Biochemist: The target is the phage gp6-like head-tail connector protein from Rufibacter.

Target sequence: METQEKSLEELQEILAKLNLLKAEEAETASMLLAYLHNSLDVFKYMFRNGYTEEQPSHVINYCIMKLEFAKKQIENEEVEEGLAFTKSVIMFFIKETTLAELTEEPETF

Starting minibinder: SLREEIVEVLREVKKAFGDNPDFAQMFFLLVRNSTIKEAVAITRDFARKNTGMSPEEIEELAARLEEVLKILKKMSNEELKSILREAAQ

Computed backbone of the complex, before any changes:
Amino acid sequence: METQEKSLEELQEILAKLNLLKAEEAETASMLLAYLHNSLDVFKYMFRNGYTEEQPSHVINYCIMKLEFAKKQIENEEVEEGLAFTKSVIMFFIKETTLAELTEEPETF
Amino acid sequence: SLREEIVEVLREVKKAFGDNPDFAQMFFLLVRNSTIKEAVAITRDFARKNTGMSPEEIEELAARLEEVLKILKKMSNEELKSILREAAQ
Repeated sequence: METQEKSLEELQEILAKLNLLKAEEAETASMLLAYLHNSLDVFKYMFRNGYTEEQPSHVINYCIMKLEFAKKQIENEEVEEGLAFTKSVIMFFIKETTLAELTEEPETF
Repeated sequence: SLREEIVEVLREVKKAFGDNPDFAQMFFLLVRNSTIKEAVAITRDFARKNTGMSPEEIEELAARLEEVLKILKKMSNEELKSILREAAQ
């Protein structure tokens, strides 16, 4: 729980920084890659240490998978698309985690 | 049958995803939260990384997956979970 809460705070801070980036600025690609790397570190940490019923491993793994794809987009000079995709993945995770905390019955497959 | 054909494609896709034990659950999220184009592109990338498939084999899988995704996106959540669990066996 505390690991999940701390990781969520880190992702919210990263999202705030991502929201300040403008795709047309020259430094955006390098800053985005740095923030994306930080996001991947947070998700990988959660995957290894933070299995909970509220953060099932498949949700974390899904986010890692999509962030790796976003990294490829940015490396292929699709910076605007990669920025939007990175932000959407982090927002998806925050939404899923918040909804899981509000429900009395954890989702099972 | 159509279901058996879908399951065969999904088993090939599972191999592209490295036979991840969470494949069914991850792919469910991919189907529900990605466009067909995005899901196929991700699968193509993973097949390239995780299998010895030739570029031609990867493009054949991608084409088959594109058609399968059109069907999967129309399924109910329960039907989609059922077919993904079967493919993950």

Structural biologist: The structures, and every verdict on whether a mutation strengthens, weakens or preserves binding, are computed rather than measured.

Biochemist: What does the binder mutation Asp45Phe do?

Structural biologist: Asp45, in helix 3, forms a salt bridge with target Lys72. Replacing it is predicted to improve binding greatly, making this variant the incumbent, the design that subsequent mutations build on. Phe45 lies against target Glu68, Phe69 and Lys72, although helix 2 loses touch with target Phe109. Burying a broad ring probably outweighs the lost charge pair.

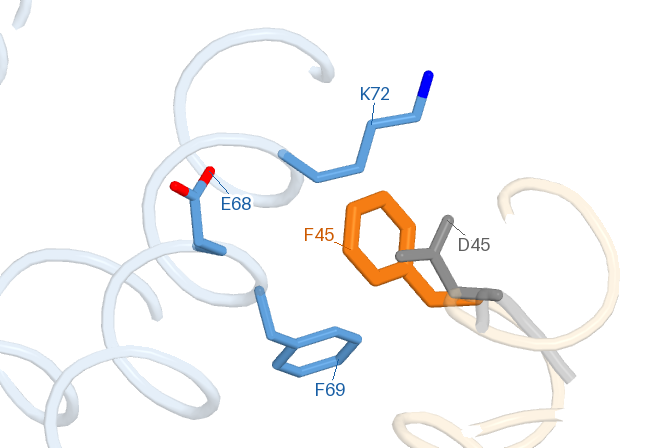
Asp45Phe beside target Glu68, Phe69 and Lys72, with the old side chain gray, the new one orange and target residues blue. Here and below, any dashes link polar atoms that lie close in one sampled model; the text goes by what most predictions agree on, which may be fewer bonds.

Biochemist: What about Asn33Tyr?

Structural biologist: Asn33, in helix 2, touches target Phe92. This step is predicted to impair binding. Tyrosine still meets Phe92, and helix 2 regains target Phe109, so the contacts don't explain the setback.

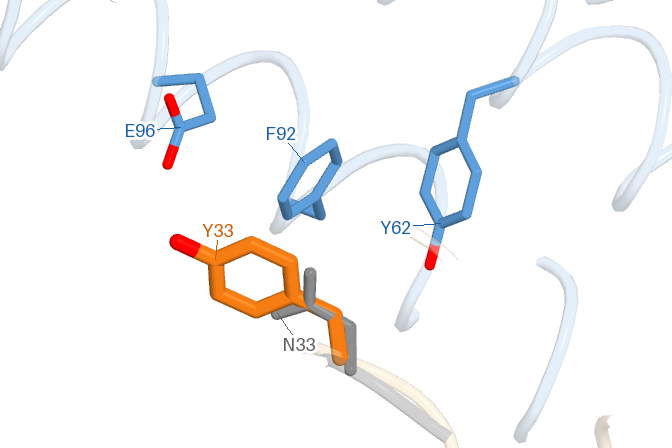
Asn33Tyr with target Tyr62, Phe92 and Glu96.

Biochemist: And Asp22Asn, Ala24Pro and Met26Glu together?

Structural biologist: Loop residue Asp22 hydrogen-bonds to target Ser57 and touches His58. In helix 2, Ala24 has no steady partner, while Met26 contacts target His58, Asn61, Tyr62 and Met65. The trio is predicted to impair binding severely. The Ser57 bond disappears, and Glu26 makes only a hydrogen bond to Asn61. Lost nonpolar packing may matter, as may proline in a helix, but their effects aren't separated.

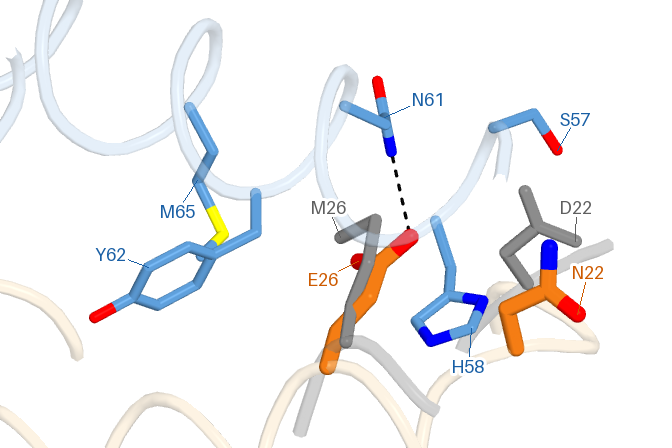
Met26Glu and Asp22Asn with target Ser57, His58, Asn61, Tyr62 and Met65.

Biochemist: How does Asp22Gln fare?

Structural biologist: The incumbent still has Asp22 against target Ser57 and His58. Glutamine is predicted to improve binding and is carried forward. It keeps both contacts and adds a hydrogen bond to target Asn61, plausibly through its longer reach. Binder Gln25, Phe28 and Arg85 also pick up target Phe109.

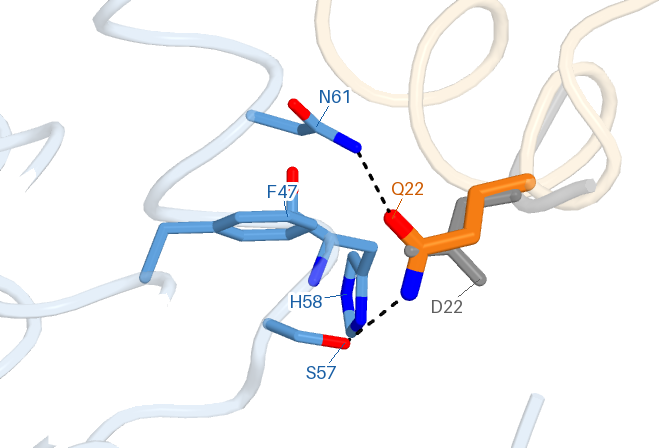
Asp22Gln with target Ser57, His58 and Asn61.

Biochemist: What happens with Asn20Val plus Gln22Asn?

Structural biologist: Asn20, in the same loop, grazes target Asn61, while Gln22 bonds to Ser57 and Asn61. The pair is predicted to impair binding sharply. Val20 remains peripheral, Asn22 lacks the Asn61 bond, and binder Met26 and Asn33 lose target Asn61 and Phe92, respectively. The shorter amide may not reach, though valine could also disturb the loop.

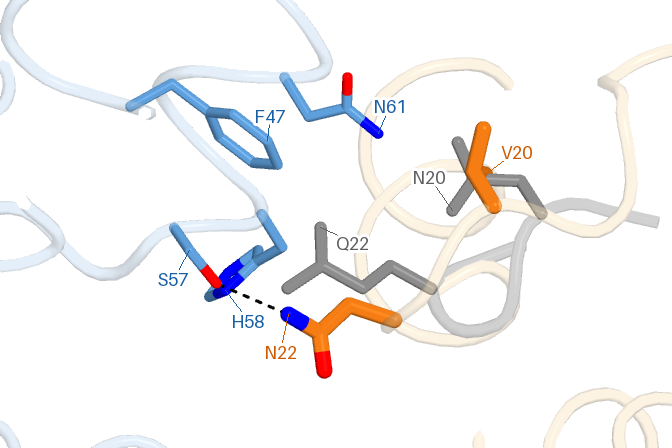
Gln22Asn and Asn20Val with target Ser57, His58 and Asn61.

Biochemist: And Phe45Ile?

Structural biologist: Phe45 spans target Glu68, Phe69 and Lys72. Isoleucine is predicted to impair binding, so phenylalanine stays. Ile45 misses Glu68, which binder Phe46 now touches. A compact, branched side chain apparently covers this patch less well than a ring.

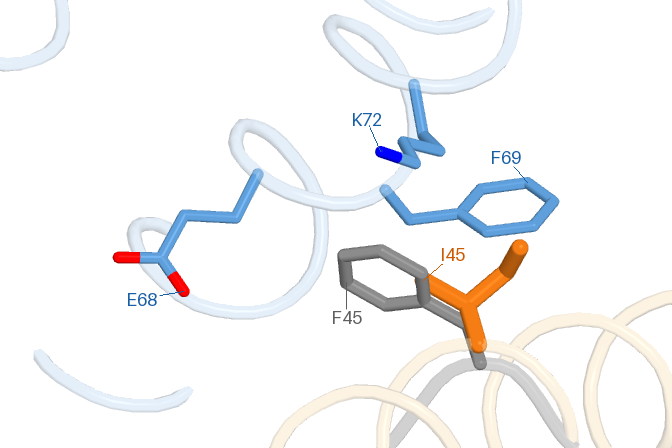
Phe45Ile with target Glu68, Phe69 and Lys72.

Biochemist: What does Leu29Ala do?

Structural biologist: Leu29, in helix 2, nestles against target Val59 and Tyr62. Trimming it is predicted to impair binding greatly. No reliable bound arrangement emerges, so the new contacts are unknown, but a methyl group probably leaves a hydrophobic gap.

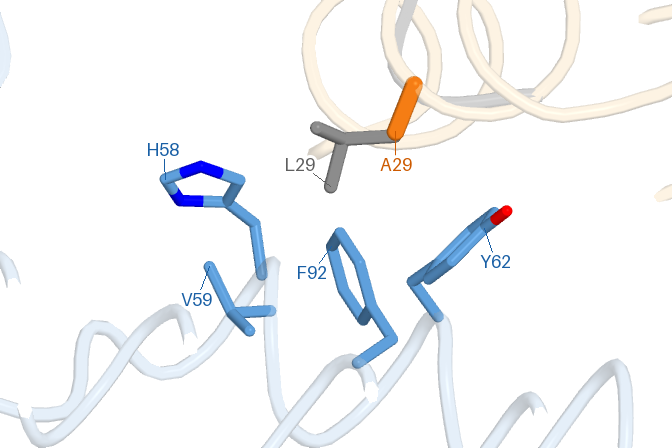
Leu29Ala laid onto the incumbent's pose, with target His58, Val59, Tyr62 and Phe92.

Biochemist: And Leu29Met?

Structural biologist: This replaces the same leucine against target Val59 and Tyr62, and it too is predicted to impair binding greatly. Methionine keeps both partners and adds His58, while binder Asn33 loses target Phe92. That suggests shape matters here beyond hydrophobicity.

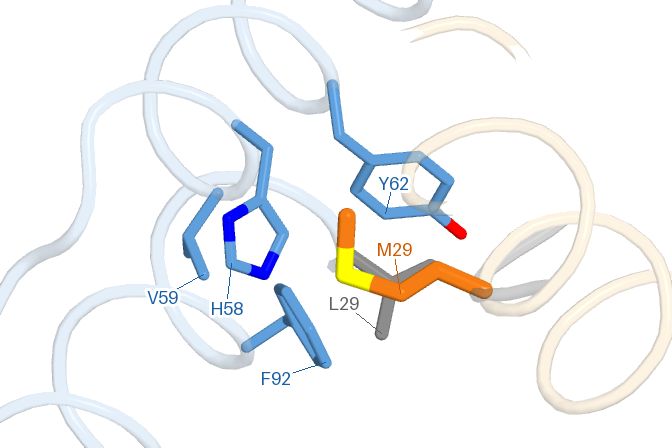
Leu29Met with target His58, Val59, Tyr62 and Phe92.

Biochemist: How about Gln25Lys, Phe28Tyr and Ser34Asn?

Structural biologist: Gln25 and Phe28, in helix 2, touch target Phe109, and Gln25 also meets His58. Loop residue Ser34 hydrogen-bonds to target Lys66. This step is predicted to improve binding, and all three enter the incumbent. Lys25 and Tyr28 keep the old partners, while Asn34 bonds to both Tyr62 and Lys66 on the target. Binder Leu29 gains target Phe92, and binder Ile42 gains target Phe85. The added hydrogen bond may help, but it isn't isolated.

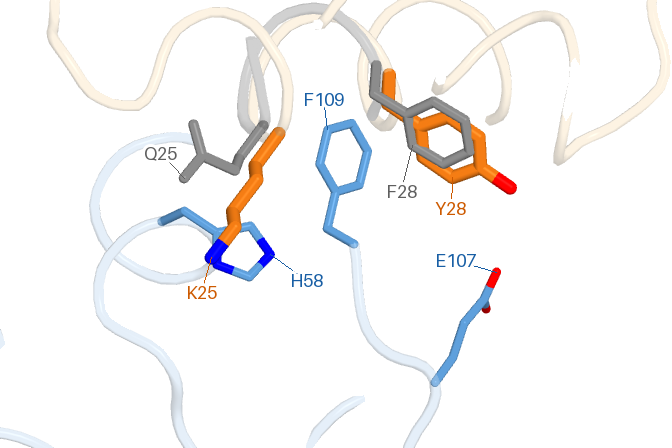
Gln25Lys and Phe28Tyr with target His58, Glu107 and Phe109.

Biochemist: What if Lys25Gln reverses one of those?

Structural biologist: Lys25 rests against target His58 and Phe109. The reversal is predicted to leave binding about the same, so the incumbent keeps lysine. Glutamine touches the same residues, suggesting that the charge is dispensable and the previous gain comes from Tyr28, Asn34 or both.

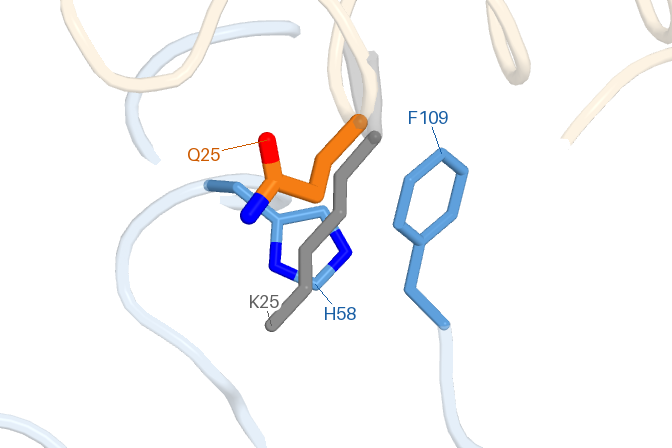
Lys25Gln with target His58 and Phe109.

Biochemist: What about Ala24Val, Lys25Asn and Asn33Met?

Structural biologist: Ala24 skims target Phe109, Lys25 meets His58 and Phe109, and Asn33 touches target Phe92. Together the mutations are predicted to impair binding severely. Met33 retains Phe92, but binder positions 24, 25 and 28 all lose Phe109. Binder Leu29 also leaves Phe92, and binder Lys81 loses a hydrogen bond to the backbone of target Thr108. A looser hold on the target's tail may be responsible, though no single mutation can be blamed.

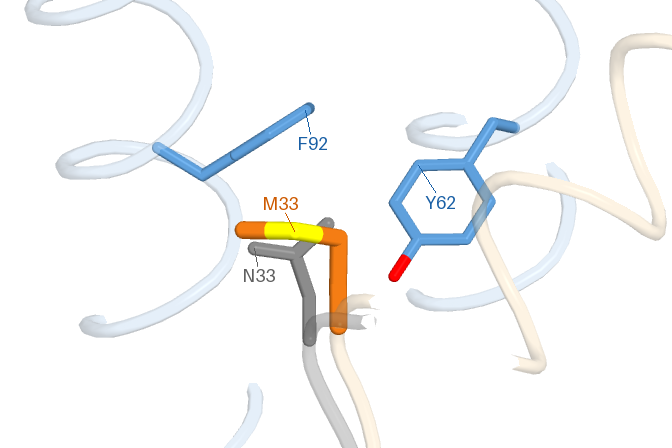
Asn33Met with target Tyr62 and Phe92.

Biochemist: And Asn34Glu?

Structural biologist: Asn34 hydrogen-bonds to target Tyr62 and Lys66. Glutamate there is predicted to impair binding. It keeps the Tyr62 bond, forms a salt bridge with Lys66 and touches target Phe85. However, binder Glu38 and Ile42 lose Phe85, and Leu29 loses target Phe92. The charge pair seemingly fails to repay the surrounding packing.

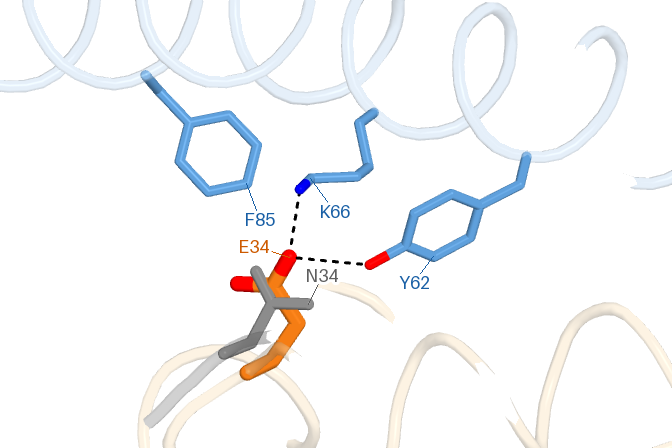
Asn34Glu with target Tyr62, Lys66 and Phe85.

Biochemist: What does Asn20Ser change?

Structural biologist: Asn20 only brushes target Asn61. Predicted binding is essentially unchanged, and the incumbent stands. Serine has no steady partner, and binder Met26 loses target Met65. Position 20 probably contributes little directly.

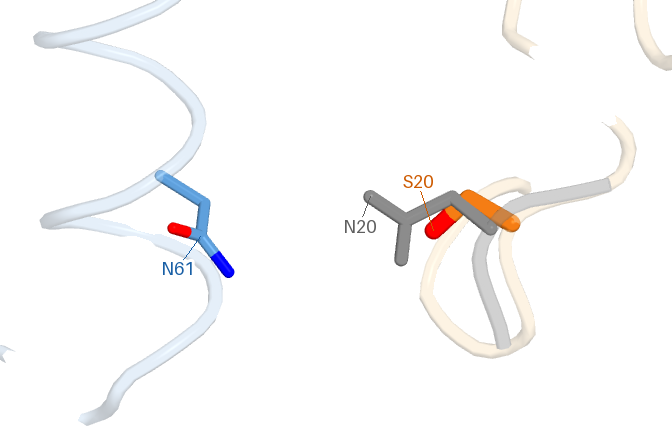
Asn20Ser with target Asn61.

Biochemist: How does Leu29Val fare?

Structural biologist: Leu29 now contacts target Val59, Tyr62 and Phe92. This mutation is predicted to impair binding sharply. Valine keeps the two aromatics but falls short of Val59. Taken with alanine and methionine, that points to a need for leucine's particular length and branching.

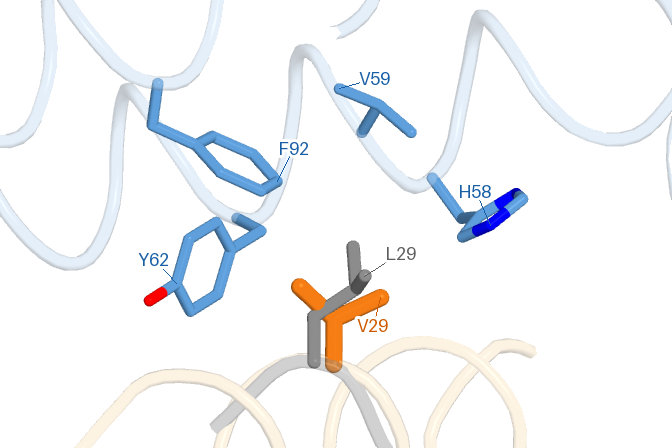
Leu29Val with target His58, Val59, Tyr62 and Phe92.

Biochemist: And Asn34Ile with Phe46Arg?

Structural biologist: Asn34 bonds to target Tyr62 and Lys66, while Phe46, in helix 3, leans on target Met65. The combination is predicted to impair binding greatly, and the binder cannot be placed with confidence. Isoleucine's side chain cannot hydrogen-bond, and arginine brings charge to a nonpolar contact, so either could be responsible.

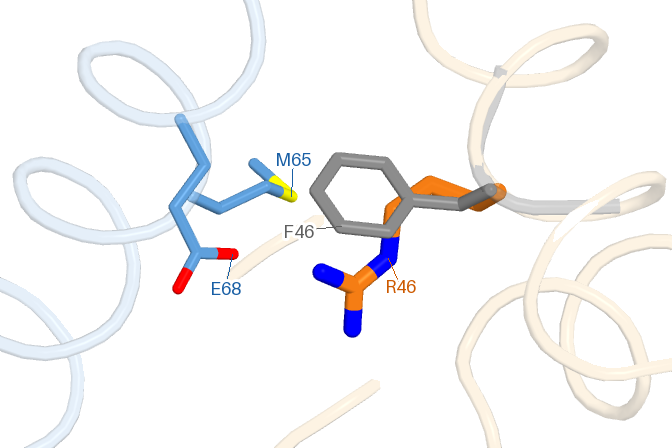
Phe46Arg with target Met65 and Glu68.

Biochemist: What about Lys25Gln with Phe46Leu?

Structural biologist: Lys25 touches target His58 and Phe109, and Phe46 touches target Met65. This step is predicted to improve binding and becomes the incumbent. Both new residues keep those partners, while binder Lys49 loses a salt bridge with target Glu68. Since Lys25Gln alone is neutral, Leu46 probably supplies the gain. It may fit Met65 better, though the contacts don't show why.

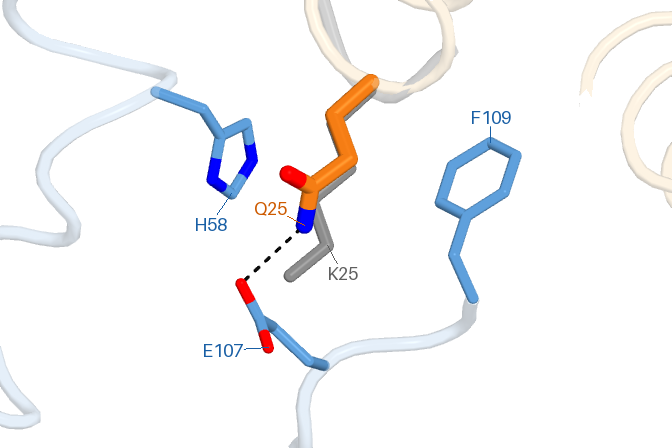
Lys25Gln with target His58, Glu107 and Phe109.

Biochemist: Which design ranks highest overall?

Structural biologist: That incumbent, which carries Asp22Gln, Phe28Tyr, Ser34Asn, Asp45Phe and Phe46Leu. Together they are predicted to improve binding greatly over the start, with a confidently modelled interface.

Final sequence: SLREEIVEVLREVKKAFGDNPQFAQMFYLLVRNNTIKEAVAITRFLARKNTGMSPEEIEELAARLEEVLKILKKMSNEELKSILREAAQ

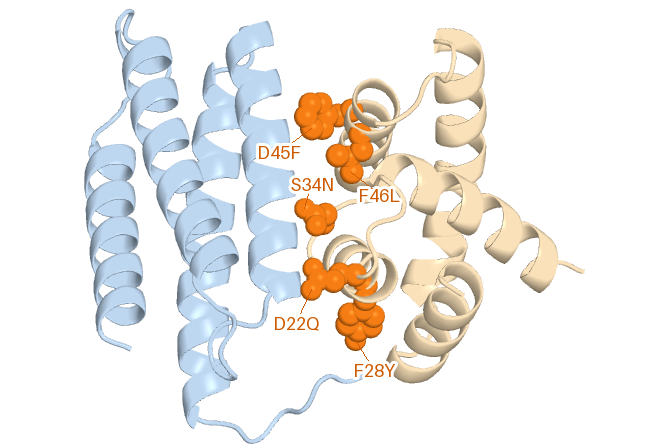
The final complex, with the target pale blue, the binder pale orange and side chains that differ from the start as orange spheres.

Biochemist: So what does this target want from a binder?

Structural biologist: The predictions favor a closely fitted hydrophobic center. Binder Leu29 sits against target Val59 and Tyr62, and binder Met26, Ile42 and Leu46 gather around target Met65. An aromatic ring at position 45 covers target Glu68, Phe69 and Lys72.

In the binder's loops they favor neutral amides: Gln22 to reach target Ser57 and Asn61, and Asn34 to bridge target Tyr62 and Lys66. Tyr28, with glutamine or lysine at 25, holds target Phe109.

They argue against alanine, valine or methionine at 29, aspartate or isoleucine at 45, tyrosine at 33 and glutamate at 34. Asparagine at 22 or 25 and charged residues at 26 or 46 also look risky, though that evidence comes only from combined mutations.